# Redesigning a nanobody against the iron transporter FeoA

The surface of FeoA covered by this nanobody had two parts. One was a helix bearing a mixture of polar, basic and hydrophobic side chains. The other was an exposed β-strand edge, with nonpolar residues along it and charged residues around it.

Target sequence: MARTVDDLQPGESGIVKKHRVHGSLGKHLREMGLINGTAIKLERRAPLGYPVEIRIQGFSLALRKEEAQAIELQ

Starting nanobody: EVQLVESGGGLVQPGGSLTLSCAASGSTFILDFMAWYRQAPGKKRELVAGITRSGLTIYMDSVKGRFTISRDNAKNSVYLQMNSLRAEDTAVYYCAADTGSPILREYWGQGTLVTVSS

The two are predicted to dock like this:
Amino acid sequence: MARTVDDLQPGESGIVKKHRVHGSLGKHLREMGLINGTAIKLERRAPLGYPVEIRIQGFSLALRKEEAQAIELQ
Amino acid sequence: EVQLVESGGGLVQPGGSLTLSCAASGSTFILDFMAWYRQAPGKKRELVAGITRSGLTIYMDSVKGRFTISRDNAKNSVYLQMNSLRAEDTAVYYCAADTGSPILREYWGQGTLVTVSS
């Protein structure tokens, strides 16, 4: 079972292995550095658990559960 | 044929606010990813903020907390509320959008100039 961004706690970081985010969002995420070896940090969770705010390489993203589960960590 | 038309640029003092608007026309379907990029003289074009059809947002760190991206899917429009503007925000701002899967096509507007100067 693969570890994903959805498994991070607020303030915790992981190293990206790969992601399965489809479409134009996936392309833009890869261009911003959501690729193997890049550090990613979960900054906070909304009160109901989602969306989650992550940070990578100078950008902040608000992710739903399915996007957070689509980003696999090393 | 999709056309993106930006509006709302102008001259503003530091600390001021502007709202950029971008309307898409000619599309028979809702665009997927919509975004604002900017390019200052002598610099590379950079992503400022993006938003998906479902409302997922992306912000560059230097604008987070000051800029808010939003969209109206019924109008295929995207907006950028820019608050607490600084001189370094001076740039030509471009609206961009794409169709997403299965066939990715990208569209760009003509740009609107934002000048932040005292």
């Amino acid at each position: 079972m693969a570890r994903t961004v959805d498994d991070l706690q607020p303030g915790e970081s992981g190293i990206v292995k790969k992601h399965r985010v489809h479409g134009s969002l996936g392309k833009h995420l890869r261009e911003m550095g959501l690729i193997n070896g890049t550090a990613i940090k979960l900054e906070r969770r909304a009160p109901l658990g989602y969306p989650v705010e992550i940070r990578i390489q100078g950008f902040s993203l608000a992710l739903r559960k399915e996007e957070a589960q689509a980003i696999e960590l090393q | 044929e999709v056309q993106l038309v930006e509006s709302g640029g102008g001259l503003v003092q530091p600390g001021g606010s502007l709202t950029l608007s971008c309307a898409a026309s000619g599309s028979t379907f809702i665009l997927d990813f919509m975004a604002w990029y900017r390019q200052a003289p002598g610099k590379k074009r950079e992503l400022v903020a993006g938003i998906t059809r479902s409302g997922l947002t992306i912000y560059m760190d230097s604008v987070k907390g000051r800029f808010t991206i939003s969209r109206d899917n019924a109008k295929n429009s995207v907006y950028l509320q820019m608050n607490s503007l600084r001189a370094e925000d001076t740039a030509v701002y471009y609206c961009a959008a794409d169709t997403g899967s299965p066939i990715l096509r990208e569209y760009w507007g003509q740009g609107t100039l934002v000048t932040v100067s005292s």

All structures and effects on binding described here came from a model that predicts structures, and none was measured in a laboratory. Residues are numbered sequentially along each chain, without an antibody numbering scheme.

In the starting complex, the binder's CDR2 lay along the strand, with T57 and Y59 forming backbone hydrogen bonds to target A62 and S60. Framework residues D61 and K64 made salt bridges with target R55 and E53, while CDR1 and CDR3 met the target helix at S24, K27 and H28. Each variant was made from, and compared with, the best design so far, called the incumbent. All changes were in the binder.

## Variant 1: S54Q

S54 in CDR2, which only grazed target R64, was changed to glutamine. The variant was predicted to bind about as well as the starting design, which remained the incumbent. Glutamine also made only marginal contact with R64, so its extra length apparently bought little. Elsewhere, binder D61 added packing against target R55.

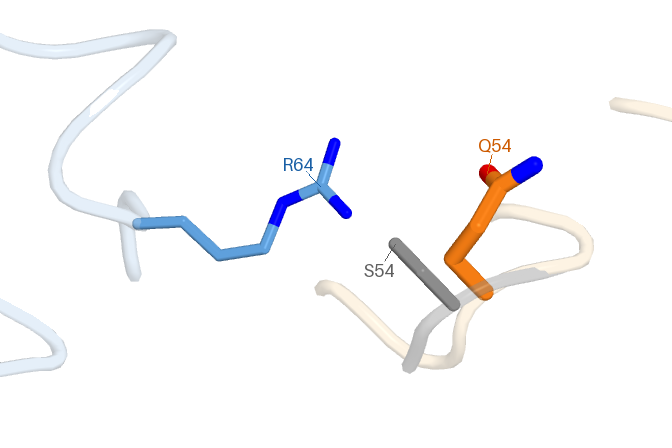
S54Q beside target R64, with the old side chain in gray, the new one in orange and target residues in blue. Dashes in these pictures mark polar contacts in a single prediction; only those that persist from model to model count as bonds in the text.

## Variant 2: E106Q

E106 in CDR3 formed a salt bridge with target K27, and the change to glutamine removed its charge. The calculation had no real preference, and the change was not kept. Q106 merely brushed target H28, against which binder D98 now packed. The salt bridge seemed to be worth little, as is common for ion pairs that compete with water.

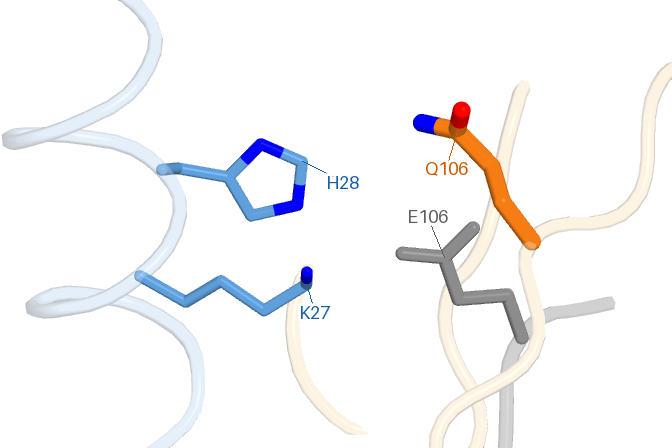
E106Q with target K27 and H28.

## Variant 3: L56W, G100L and E106P

L56 in CDR2, which rested against target L25, A62, L63 and E67, became tryptophan. In CDR3, leucine replaced G100, at the fringe of target S24, and proline replaced E106, the partner of target K27. This was a far poorer predicted binder and was discarded. It could not be placed reliably on FeoA. Crowding by tryptophan or distortion of CDR3 were plausible causes, but the changes could not be separated.

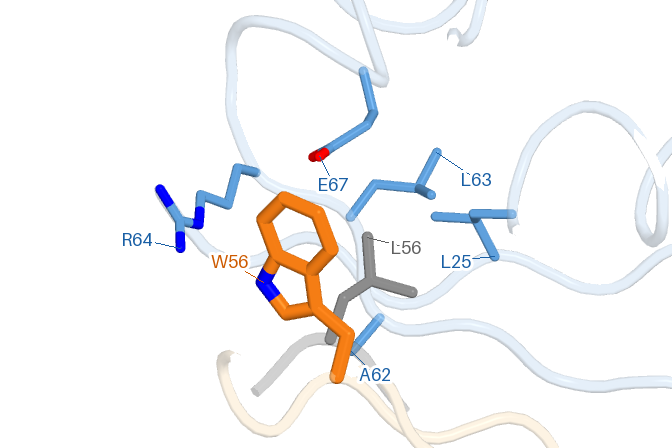
L56W among target L25, A62, L63, R64 and E67.

## Variant 4: S54D and I58L

S54, just within reach of target R64, became aspartate. I58 in CDR2, seated on the hydrophobic patch of target M32, F59 and L61, became leucine. The variant was about level by the score, so the incumbent stayed. D54 formed a salt bridge with R64, and L58 covered the same patch as isoleucine. Again, an ion pair at the rim appeared to count for little.

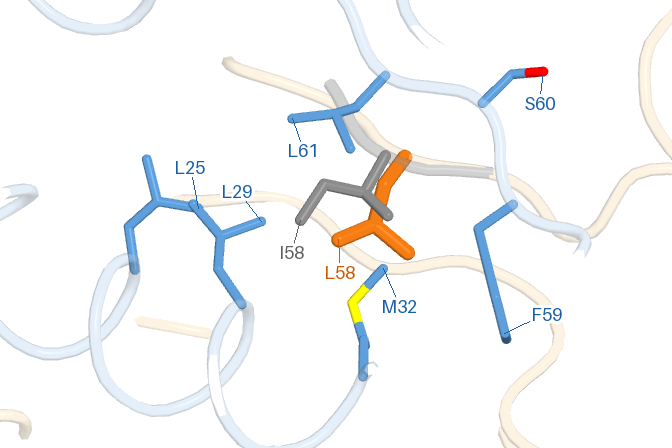
I58L with target M32, F59, L61 and their neighbors.

## Variant 5: G100P

G100, which scarcely met target S24, was replaced by proline. The variant was predicted to bind better and became the incumbent. P100 made no lasting contact with FeoA, and binder L104 and E106 lost their packing and salt bridge with target K27, so the contacts did not explain the gain. Glycine allows many backbone conformations and proline few, and the change may have held CDR3 in a useful shape.

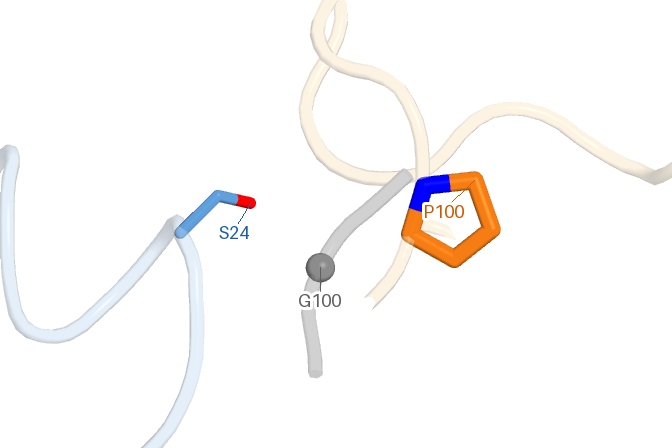
G100P near target S24.

## Variant 6: F33L, Y59A and D98Y

F33 in CDR1, which lay against target H28 and made a backbone hydrogen bond to S24, became leucine. Y59, paired through its backbone with target S60, became alanine. D98, hydrogen-bonded to target S24 and H28, became tyrosine. The calculation strongly disfavored the combination, which was dropped. No dependable binding mode emerged. Disturbing the helix and strand contacts together may have left too little to position the binder.

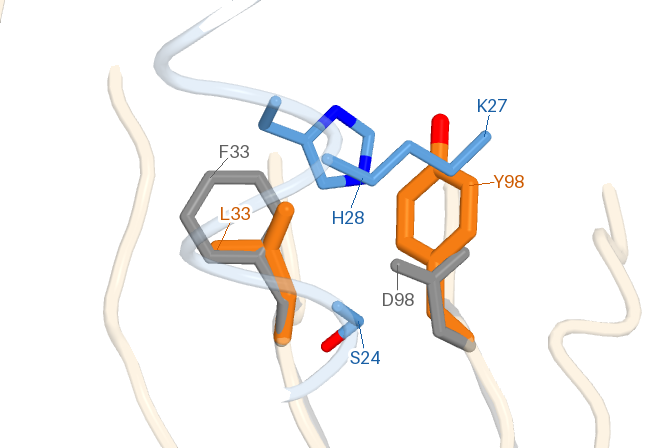
F33L and D98Y, laid onto the earlier design's pose, with target S24, K27 and H28.

## Variant 7: I58L and E106K

I58, on target M32, F59 and L61, became leucine, while E106, now only skimming target K27 and H28, became lysine. The result was inferior by the score and was not kept. L58 preserved the hydrophobic contacts, and K106 gained a hydrogen bond to target H28. Bringing a positive charge near target K27 may have cost more than that bond returned.

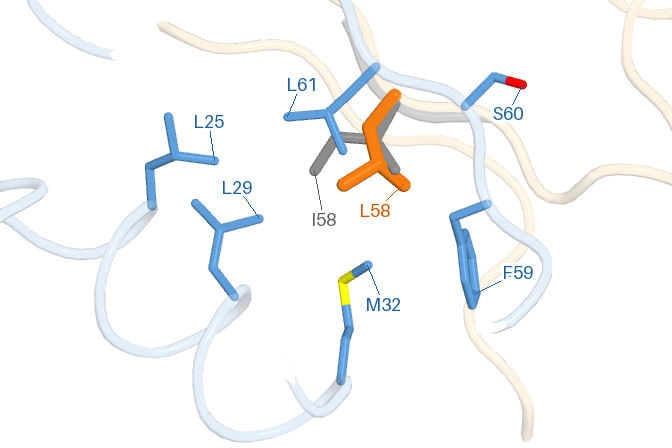
I58L facing the target patch around M32, F59 and L61.

## Variant 8: I58L

The change at I58, over target M32, F59 and L61, was next made alone. Predicted binding was essentially unchanged, and the incumbent stood. Leucine touched the same residues, while binder L56 traded target E67 for R64. The patch evidently accepted either isomer, which pointed to E106K as the liability in variant 7.

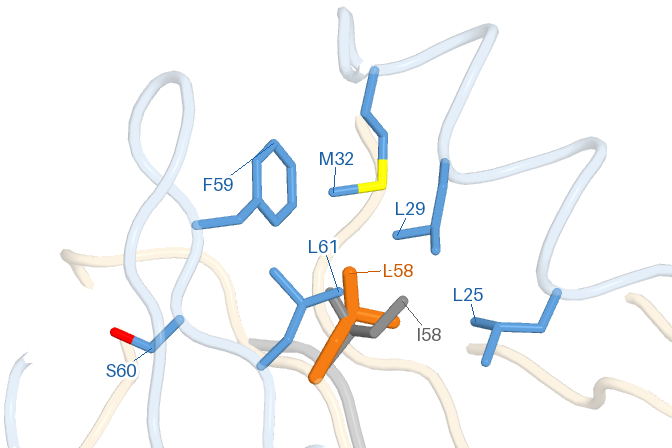
I58L with target L25, L29, M32, F59, S60 and L61.

## Variant 9: F33Y, T57W and I58L

F33, in contact with target S24 and H28, became tyrosine. T57, which offered only a backbone hydrogen bond to target A62, became tryptophan, and I58 on the hydrophobic patch became leucine. This was a far better predicted binder, and all three changes passed into the new incumbent.

W57 kept the backbone bond and spread across target E53, S60, L61 and A62. Y33 packed against target L25 and H28 but lacked the bond to S24, while L58 kept its predecessor's partners. Binder L56 again exchanged target E67 for R64, and binder L47 lost target F59. A broad indole ring can bury strand surface that threonine cannot reach, a plausible source of the gain, although this variant alone could not assign the credit.

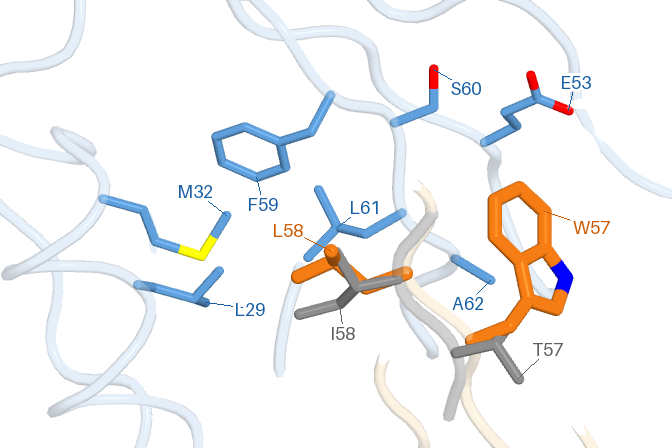
I58L and T57W with target M32, E53, F59, S60, L61 and A62.

## Variant 10: W57T and D98E

W57, covering target E53, S60, L61 and A62, reverted to threonine. D98, bonded to target S24 and H28, was lengthened to glutamate. The pair was predicted to destabilize the complex greatly and was rejected. The binder's position became uncertain, so new contacts could not be read. Lost strand coverage, a displaced carboxylate or both could have been responsible.

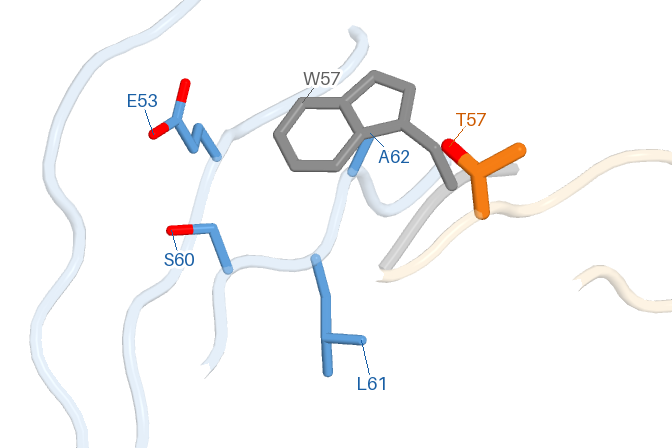
W57T with target E53, S60, L61 and A62.

## Variant 11: W57T

Here the only change was threonine for W57, the residue lying across the target strand. The variant was predicted to bind far worse, so tryptophan stayed. T57 retained the backbone bond to target A62, but the ring's packing disappeared, as did the salt bridge from binder K64 to target E53. Regained contacts at binder L47 and L56 did not compensate. This reversal isolated the tryptophan side chain as a major contributor, probably through the surface it buried.

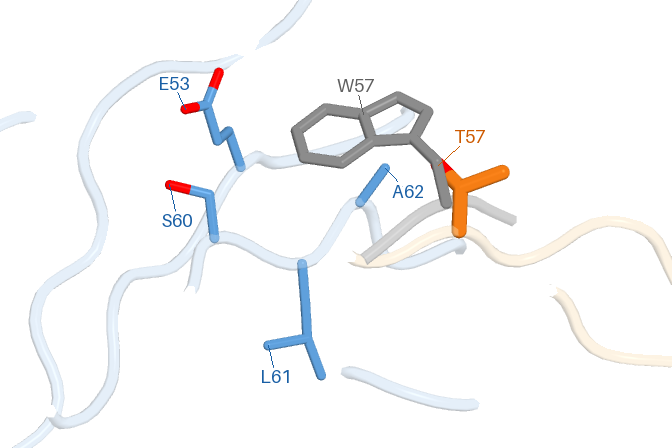
W57T beside target E53 and the strand from S60 to A62.

## Variant 12: D32L and D98N

D32 in CDR1, hydrogen-bonded to target S24, became leucine. D98, bonded to target S24 and H28, became asparagine. The variant was far inferior by the score and was set aside. No trustworthy arrangement of the complex was found. Both changes removed negative charge near the start of the target helix, where the helix dipole and nearby K27 may have favored acidic partners.

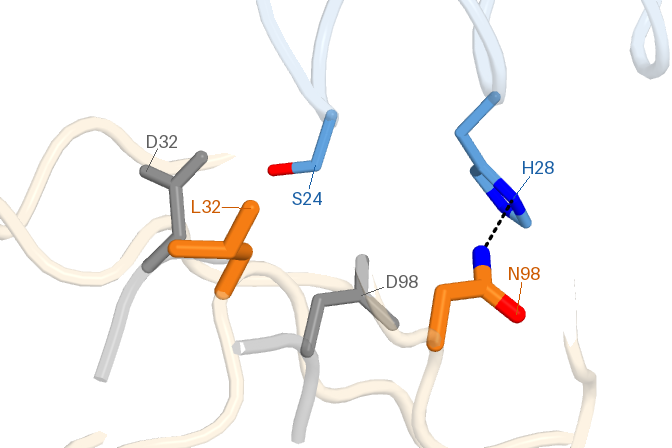
D98N and D32L with target S24 and H28.

## Variant 13: Y59Q

Y59, whose contact with FeoA was a backbone hydrogen bond to S60, became glutamine. The change was heavily disfavored by the calculation and was not adopted. The bond survived, but the neighbors shifted. Binder L58 lost target F59, binder L56 swapped target A62 for E67, and binder K64 lay near the like charge of target R55 instead of R44. The tyrosine ring may therefore have braced the binder's own surface.

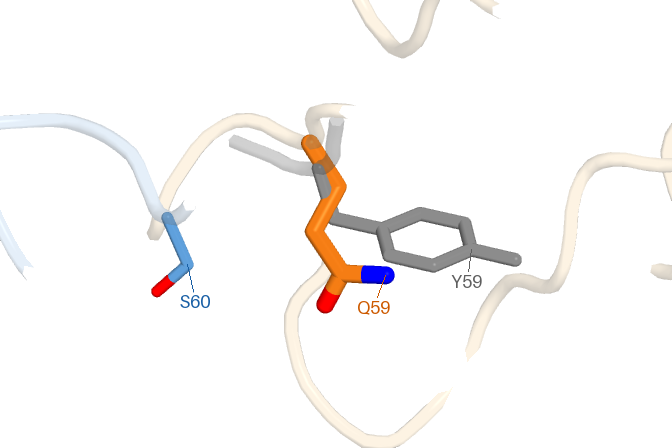
Y59Q opposite target S60.

## Variant 14: T52L, L56W and W57R

In CDR2, T52, which touched target L25, became leucine. L56, against target A62, L63 and R64, became tryptophan, and the strand-covering W57 became arginine. A much poorer predicted binder resulted, leaving the incumbent in place. The model could not settle on a docking geometry. Losing W57 was probably costly in itself, and larger residues at 52 and 56 may have added crowding.

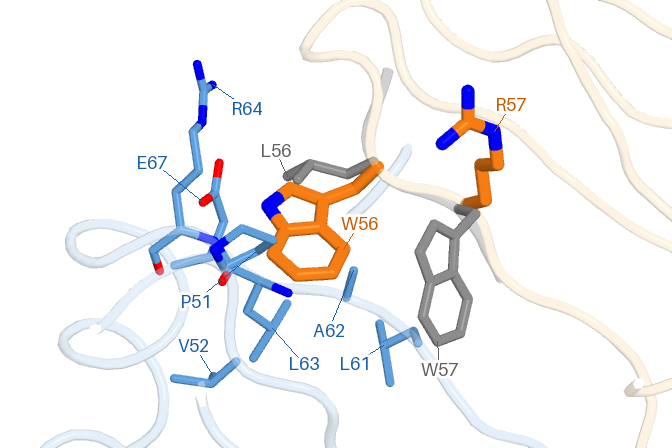
L56W and W57R, laid onto the earlier design's pose, with target P51, V52, L61 to R64 and E67.

## Variant 15: S54I, L56F and Y59T

S54, by now hydrogen-bonded to target R64, became isoleucine. L56, on target A62, L63 and R64, became phenylalanine, and Y59, paired with target S60, became threonine. Together they were predicted to destabilize the complex severely, and none was kept. There was no reliable structure to inspect. Removal of the tyrosine was a likely contributor, given variant 13, but the other changes could not be cleared.

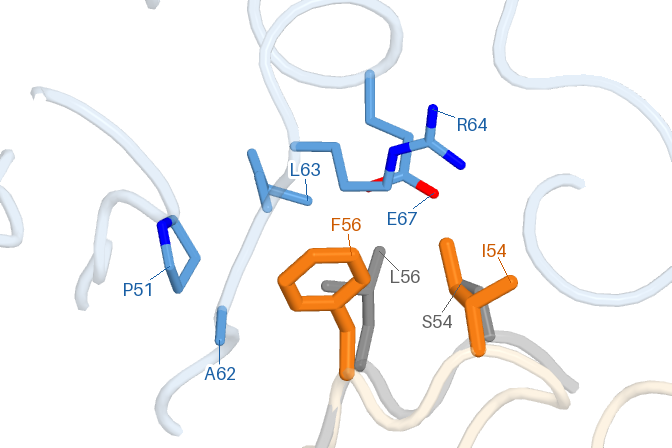
L56F and S54I with target P51, A62, L63, R64 and E67.

## Variant 16: L56F and D98L

Phenylalanine again replaced L56 beside target A62, L63 and R64, while leucine replaced D98, the partner of target S24 and H28. This variant was predicted to bind much worse and was discarded. Its placement on FeoA was unresolved. A leucine side chain cannot accept aspartate's hydrogen bonds, and an aromatic ring may have fitted poorly at 56, though neither effect was tested alone.

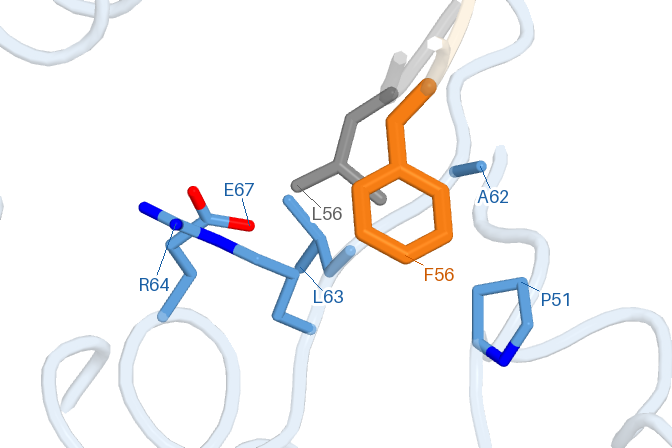
L56F among target P51, A62, L63, R64 and E67.

## Variant 17: Y59T

Y59, the backbone partner of target S60, was changed to threonine alone. By the score the variant was far inferior, and tyrosine was retained. The backbone bond again persisted, yet binder W57 lost its packing on target S60 and L61, and binder L58 lost target F59. Binder K64 also approached target R55. Threonine generally suits β-strands, so the result reinforced the inference that the ring itself supported neighboring contacts.

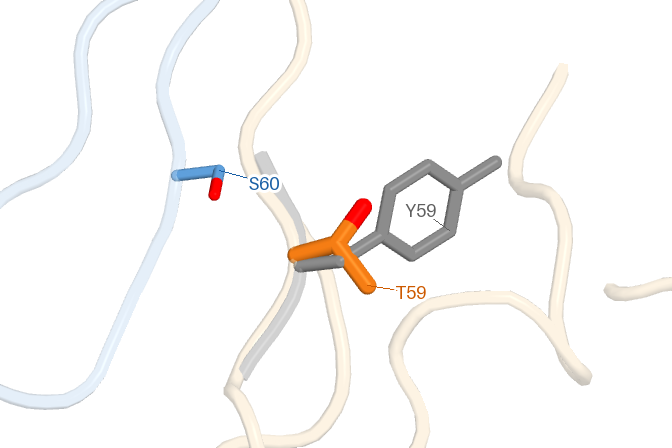
Y59T opposite target S60.

## Variant 18: Y33M and S54Q

Y33, lying against target L25 and H28, became methionine, and S54, hydrogen-bonded to target R64, became glutamine. The calculation favored this variant, which became the incumbent.

M33 kept both helix contacts and added a backbone hydrogen bond to target S24, while Q54 packed against R64. Binder D32 now rested on target S24 and bonded to its backbone, and binder L47 regained target F59. In exchange, binder L56 and L58 lost target L63 and M32, respectively. Flexible methionine may have let CDR1 settle closer to the helix. The earlier neutrality of S54Q fitted that reading, but it came from a different background.

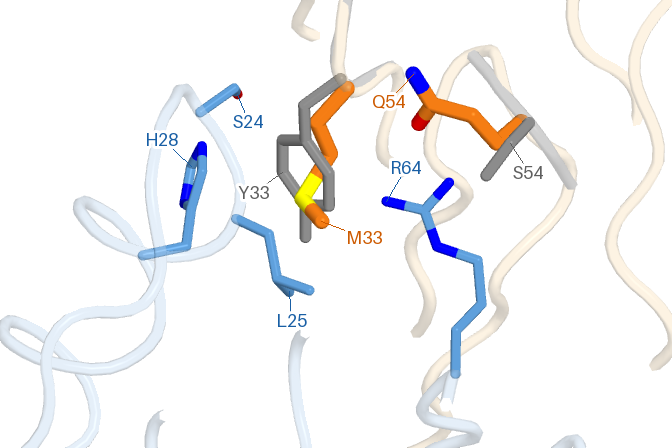
Y33M and S54Q with target S24, L25, H28 and R64.

## Variant 19: M33F and D98E

M33, in contact with target S24, L25 and H28, became phenylalanine. D98, which touched target S24, bonded to H28 and now formed a salt bridge with K27, became glutamate. The variant was a poorer predicted binder and was not carried forward. E98 kept the links to K27 and H28 but left S24, and F33 touched only H28. Binder D32 lost its new contacts with target S24, and binder L104 lost target G23. The pair seemed to loosen the fit at the start of the helix.

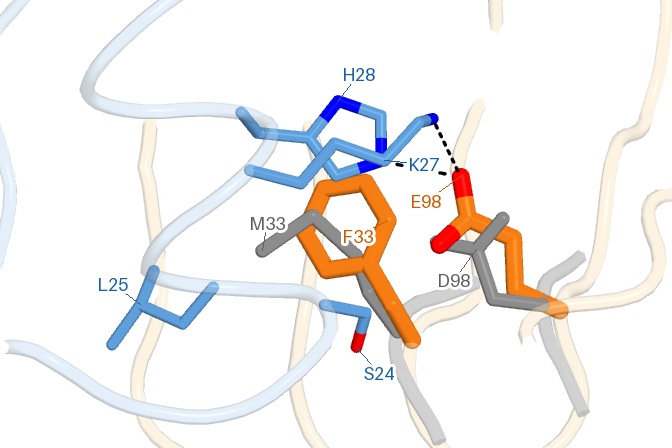
D98E and M33F with target S24, L25, K27 and H28.

## The final design

The best design was variant 18, which differed from the start by F33M, S54Q, T57W, I58L and G100P. It was predicted to bind far better than the starting nanobody, and its interface was modelled with confidence.

Final sequence: EVQLVESGGGLVQPGGSLTLSCAASGSTFILDMMAWYRQAPGKKRELVAGITRQGLWLYMDSVKGRFTISRDNAKNSVYLQMNSLRAEDTAVYYCAADTPSPILREYWGQGTLVTVSS

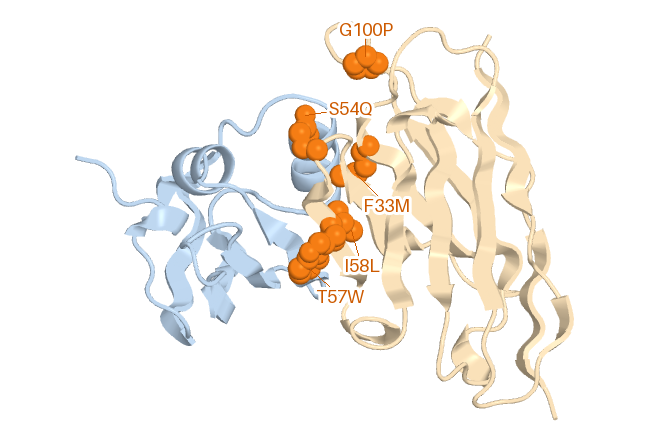
The whole final complex, with FeoA in pale blue, the binder in pale orange and side chains that differ from the start as orange spheres.

## What FeoA wants from a binder

Along the target strand, the predictions favored backbone pairing through binder positions 57 and 59, with tryptophan at 57 to cover the surface and tyrosine at 59, apparently as a brace. Single changes supported both choices. Either isoleucine or leucine served at 58, over target F59 and L61.

At the helix, the favored design had a flexible hydrophobic methionine at binder position 33, aspartates at 32 and 98 around target S24, and proline at 100, which probably shaped CDR3. Of these, only the proline was tested alone.

The predictions argued against replacing binder W57 or Y59 with smaller polar residues, and against lysine at 106. Aromatic residues at 56 and replacements of D98 appeared only in disfavored variants, though always alongside other changes. Salt bridges from binder positions 54 and 106 made little difference, so the calculations favored close coverage of the strand and helix over extra ion pairs at the rim.